Q: A tryptophan sits in a loop beside a helix of the putative ribosomal N-acetyltransferase YdaF, from Eubacteriales. What does a 71-residue minibinder need at this site?

The target sequence is: MKTLETERLIMRNWKESDIFDFYEYASVEGISEMTGWPHHENIEVTETILKGFIDNDIEYALVLKEENKVIGSLGFHKRTADSNYRADKQREIGYVLSKAYWGRGLMTEAVREAIKYAFDEIKVDVLWCGHKSFNHQSKRVIEKSGFRYYCEGTYESFDKTYEAKKYILTKDEYQVLLEKGRA

The starting binder is: SEDERIKKELDEKIAALMKEAEENKNDVEIVKAVVPKMWDALAEFKEIFPQEVDEPFLLIYAFAADILGKH

Backbone model:
Amino acid sequence: MKTLETERLIMRNWKESDIFDFYEYASVEGISEMTGWPHHENIEVTETILKGFIDNDIEYALVLKEENKVIGSLGFHKRTADSNYRADKQREIGYVLSKAYWGRGLMTEAVREAIKYAFDEIKVDVLWCGHKSFNHQSKRVIEKSGFRYYCEGTYESFDKTYEAKKYILTKDEYQVLLEKGRA
Amino acid sequence: SEDERIKKELDEKIAALMKEAEENKNDVEIVKAVVPKMWDALAEFKEIFPQEVDEPFLLIYAFAADILGKH
Repeated sequence: MKTLETERLIMRNWKESDIFDFYEYASVEGISEMTGWPHHENIEVTETILKGFIDNDIEYALVLKEENKVIGSLGFHKRTADSNYRADKQREIGYVLSKAYWGRGLMTEAVREAIKYAFDEIKVDVLWCGHKSFNHQSKRVIEKSGFRYYCEGTYESFDKTYEAKKYILTKDEYQVLLEKGRA
Repeated sequence: SEDERIKKELDEKIAALMKEAEENKNDVEIVKAVVPKMWDALAEFKEIFPQEVDEPFLLIYAFAADILGKH
């Protein structure tokens, strides 16, 4: 994937040396409930998942420049909140940020760059995003990034189903964000 | 179709590797050797169908986290 850069972040492919930064945030208790990604019980889990990220190039590593540290992930997934929505190219943004780095606007910064990449380079027609209904931090990120509420939905996490809110950003709405200087 | 055949071959290969890992779930060194083969199979599939890897990826992720997390 193309390396992206924001004011404070580098968004790049994962590499083997990222293993300890990855384990640090992915092993935090409760991360699965907040994000829907499996909790890393031990570093052997991290090691094999990192191989999957490297081999398949499906997720960005979010690197904080100031600390030279991987603090989260962001990916574009072939999903839609509405199987009846008529558009040729649809993607859903999924992301995780280390809890230690919340409240600094870092995830919004990353999501805004991801939106730009999705419409300008991937050439999506519509972009989806969502959060579990209890995740107020993710709700704030999504709304600050220019998405609008679309519907109620769910996320599946192992043997549990979570109520979720799903949000949409259309190509036309992205153009409006560009005109306002928010893209 | 050719695409359906290739996807079926991936699914069968991943299922066989999962079975091998489950049969050896008490030997962490065997599980650590088998799970990466699932990633290798997906990476080969991705070279042909780069837009179709999300579902197999999440399946392998959930399986790996579960089976290795018990060690």

A: The structures and outcomes here are computed predictions, plausible but unconfirmed by measurement. The binder's second and third helices lie against the target helix bearing T48 and N56, and the third also reaches that tryptophan, W37.

Q: What does L58R+A62F do in the binder's third helix?

A: L58 rests on target W37, and A62 on target F158. The pair is predicted to boost binding and becomes the working design. R58 keeps the W37 contact despite the nearby positive charge of target R79, while F62 reaches both P38 and F158. The ring probably covers more nonpolar surface, though this mutant cannot separate the two mutations.

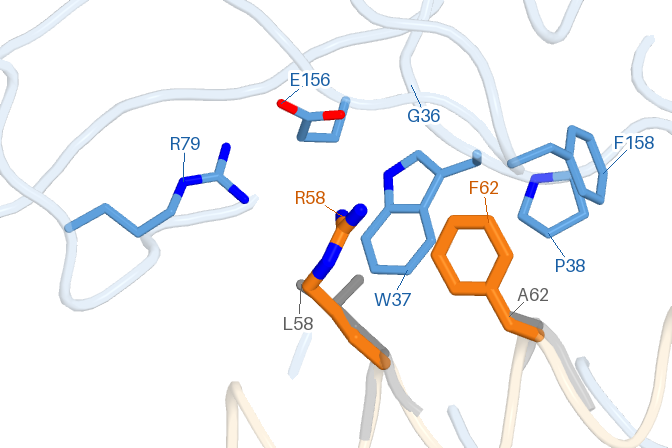
L58R+A62F near target W37, P38, R79 and F158, with old side chains gray, new ones orange and target residues blue. These views use one predicted model apiece and draw its polar contacts as dashes; the text follows the consensus of the predictions, so the two can differ.

Q: And V53M+G69Y, at opposite ends of that helix?

A: V53 grazes target I58, and G69 lightly meets target E41, N42 and V45. This mutant is predicted to weaken binding greatly, and it has no reliable placement on the target. Either larger side chain might crowd the interface.

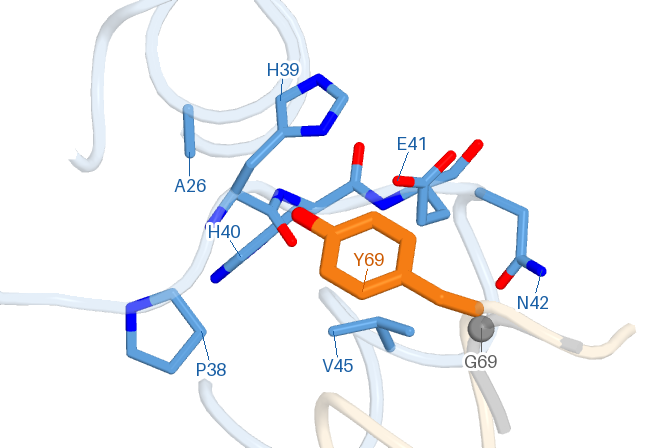
G69Y laid onto the earlier design's pose, near target E41, N42 and V45.

Q: What about L68H?

A: L68 lies against target T48, and its backbone hydrogen-bonds to target N42. Histidine is predicted to be strongly deleterious. The bound arrangement becomes uncertain, but a polar ring may be a poor substitute for leucine against this helix.

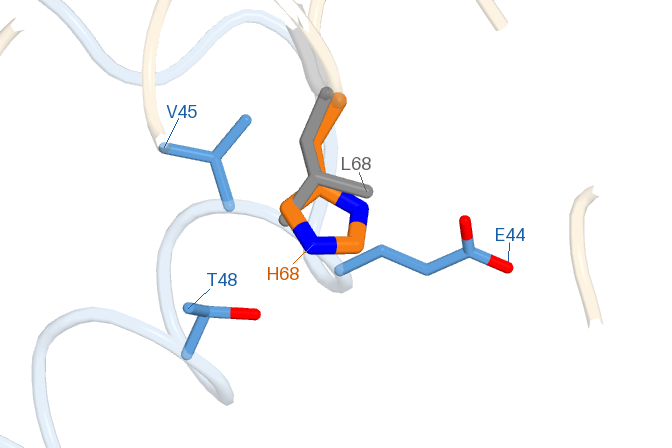
L68H beside target E44, V45 and T48.

Q: How does I14E+G69S fare?

A: I14, in the binder's first helix, has no consistent target contact, while G69 skims target E41, N42 and V45. Together the mutations are predicted to destabilize the complex severely, leaving no dependable pose. A charge replacing isoleucine could disturb the binder's own fold, although the pair alone cannot establish that.

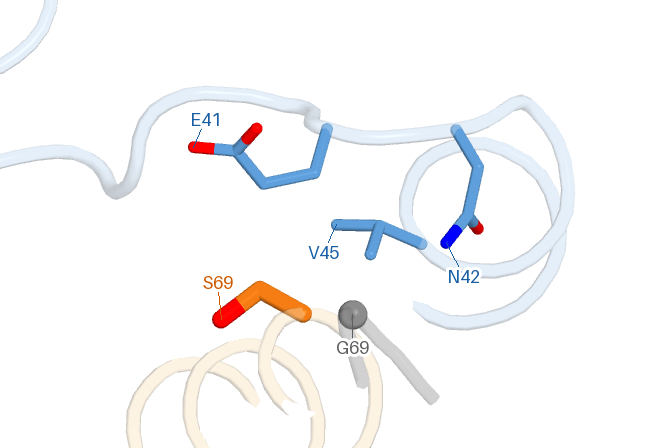
G69S beside target E41, N42 and V45.

Q: What happens with F57L?

A: F57 spreads across target G52, F53, N56 and I58. Leucine is predicted to diminish binding sharply. It retains only N56 and I58, and binder V35 and P36 lose their contacts, although some polar interactions form elsewhere. The broad ring likely fills the space over the target's glycine as leucine cannot.

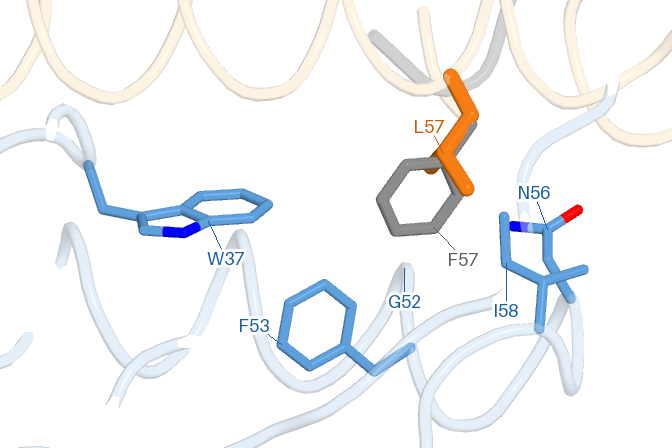
F57L among target G52, F53, N56 and I58.

Q: And K32H, in the binder's second helix?

A: K32 leans on target E44. The mutation is predicted to weaken binding greatly. Histidine hardly reaches E44, suggesting that this acidic patch suits a long, positive side chain better than a shorter, mostly neutral ring.

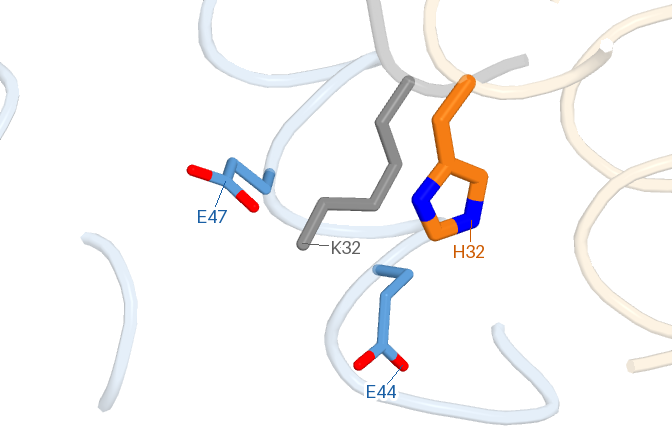
K32H near target E44 and E47.

Q: What does P36S do, one turn along?

A: P36 sits against target K51. Serine is predicted to stabilize the complex, and it joins the working design. The K51 contact remains, binder K32 forms salt bridges with target E44 and E47, and binder V28 meets E44, though binder W39 loses one hydrogen bond to target T48. Proline disrupts helical hydrogen bonding, so removing it probably lets the helix settle better.

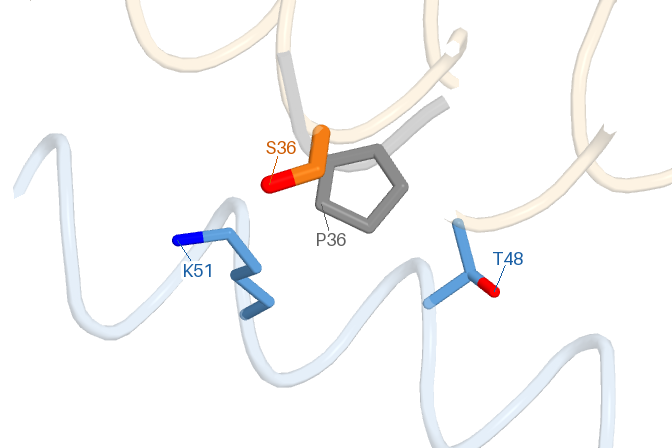
P36S beside target T48 and K51.

Q: How about F62T?

A: In the working design, F62 touches target P38, S157 and F158. Threonine is predicted to diminish binding. Only the F158 contact survives, which supports the idea that a large ring helps span these target loops.

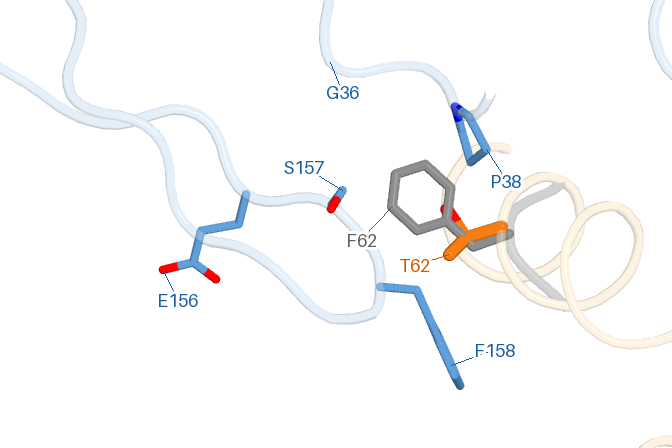
F62T near target P38, S157 and F158.

Q: What comes of W39Y+H71L?

A: W39 covers target I49, K51 and G52 and hydrogen-bonds to the T48 backbone. H71, at the binder's tip, brushes target N42. The pair is predicted to be highly deleterious. Of the tryptophan's partners, Y39 keeps only G52, while its backbone bonds to target N56; L71 still just brushes N42. Losing the tryptophan is the likelier cause, though it is not isolated.

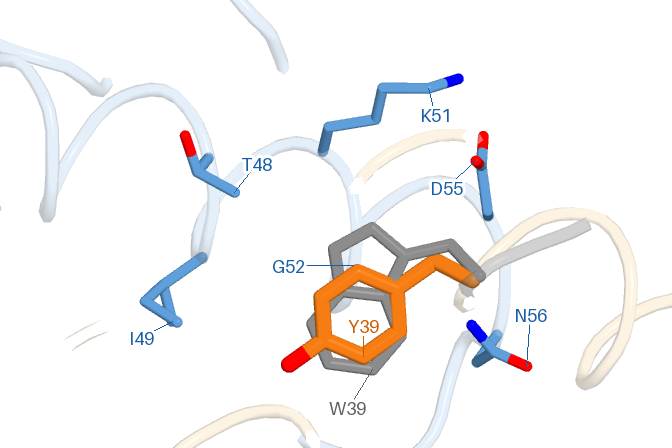
W39Y among target T48, I49, K51, G52 and N56.

Q: And K46Y?

A: K46 rests on target N56 and hydrogen-bonds to its backbone. Tyrosine is predicted to weaken binding. It contacts target N56 and I58 without that bond, and binder V53 gains a contact while V28 loses one. The added packing apparently cannot replace lysine's bond at the end of the target helix.

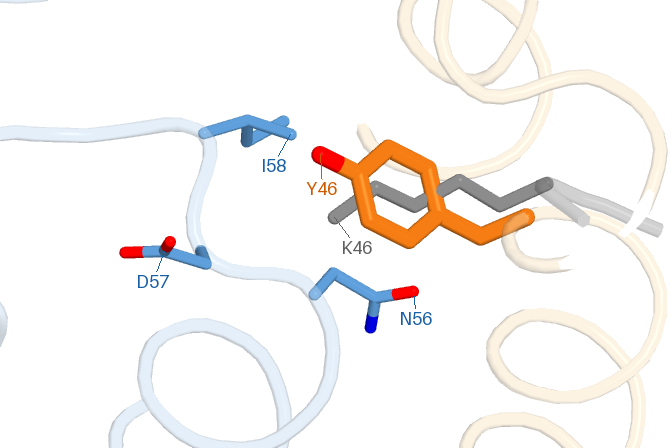
K46Y near target N56, D57 and I58.

Q: What does E52N+A64Q do?

A: E52, in a binder loop, forms a salt bridge with target K78, and A64 lightly touches target V45, T48 and I49. This mutant is predicted to destabilize the complex greatly, and its position cannot be trusted. The lost charge, crowding by glutamine, or both could be responsible.

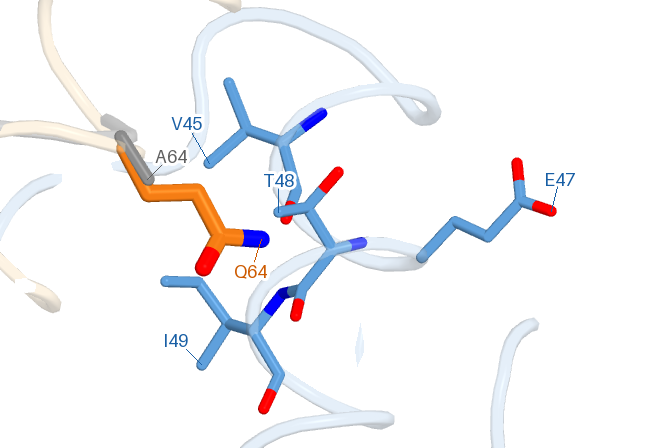
A64Q laid onto the earlier design's pose, near target V45, T48 and I49.

Q: What about G69S by itself?

A: G69 has only glancing contact with target E41, N42 and V45. Serine is predicted to be about neutral, so the working design keeps glycine. S69 fits against E41. This tolerance points to I14E as the likely problem in I14E+G69S, although that mutant also lacks P36S.

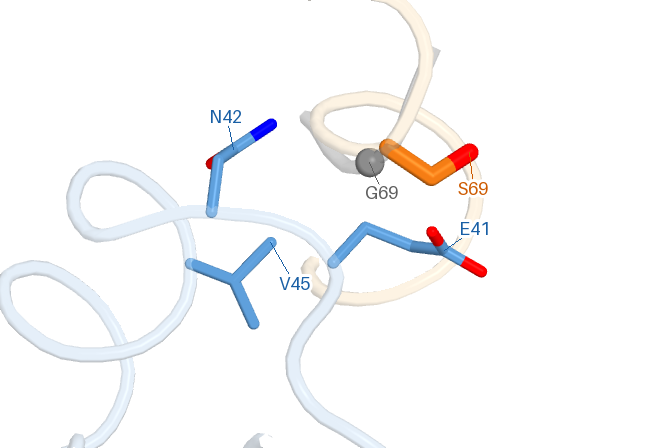
G69S near target E41, N42 and V45.

Q: How does A65L fare?

A: A65 sits on target P38. Leucine is predicted to be deleterious. It adds a contact with target V45, but binder Y61 loses target P38 and binder W39 loses target I49. The extra bulk probably nudges those aromatic residues out of place.

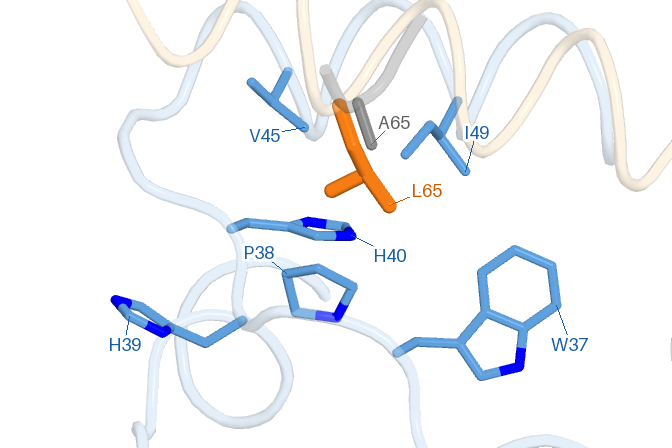
A65L among target P38, V45 and I49.

Q: And K46T+L68F?

A: K46 bonds to the backbone of target N56, while L68 rests on target V45 and T48 and bonds through its backbone to N42. The pair is predicted to diminish binding steeply. T46 bonds to the N56 side chain instead, and F68 keeps leucine's contacts and adds target E44. Some contacts form elsewhere, but binder V28 and V35 lose their packing and K32 its bridge to E44. The ring may displace the second helix, or the lost backbone bond may matter; neither is isolated.

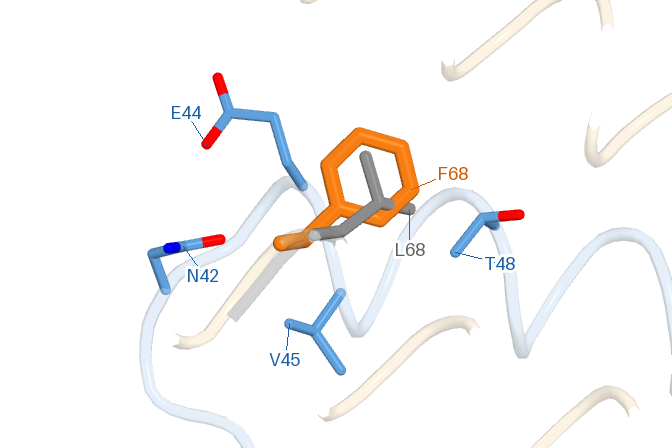
L68F beside target N42, E44, V45 and T48.

Q: What happens with Q51D?

A: Q51, in the loop between the binder's second and third helices, lies against target K78. Aspartate is predicted to strengthen binding and is carried forward. D51 forms a salt bridge with target R91, while binder E52 loses its bridge to K78. The new charge pairing presumably outweighs the old.

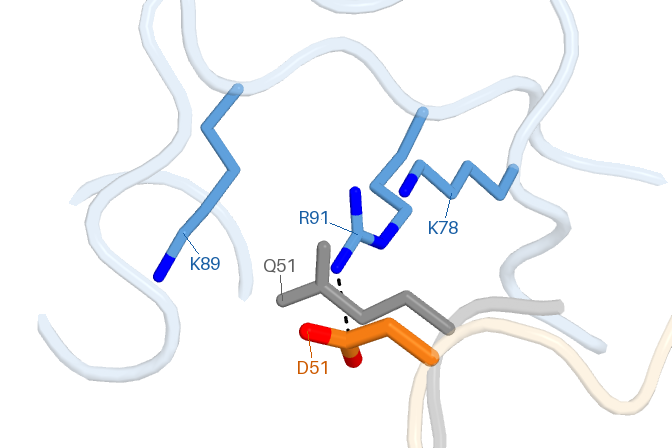
Q51D near target K78, K89 and R91.

Q: Which design ranks best overall?

A: The one carrying P36S+Q51D+L58R+A62F, a combination predicted to boost binding greatly over the start, with a confidently modelled interface.

Its sequence is: SEDERIKKELDEKIAALMKEAEENKNDVEIVKAVVSKMWDALAEFKEIFPDEVDEPFRLIYFFAADILGKH

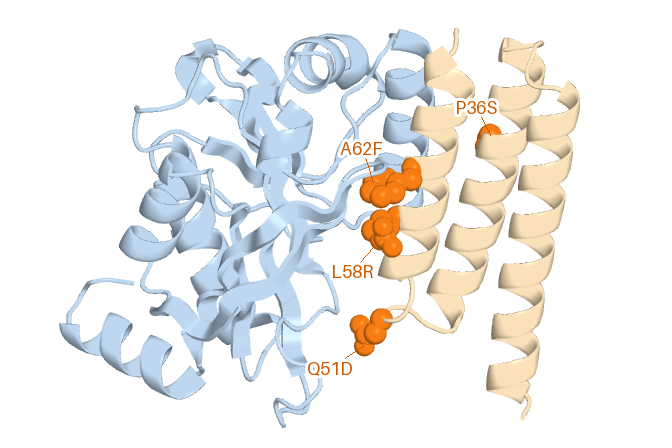
The whole final complex, with the target pale blue, the binder pale orange and the side chains of P36S+Q51D+L58R+A62F as orange spheres.

Q: What does this target want from a binder?

A: The predictions favor an aromatic center, with binder W39 and F57 against the target helix around G52, and binder Y61 and F62 on the target loop bearing W37 and P38. Beside these, they favor a small residue at binder position 65, leucine at 68, and serine over proline at 36.

Around that center, they favor lysine at binder position 32 for target E44 and E47, lysine at 46 for the backbone of target N56, and aspartate at 51 for target R91. They disfavor shrinking the aromatic residues, trading those lysines for rings, and adding bulk where a new contact comes at the cost of its neighbors' packing.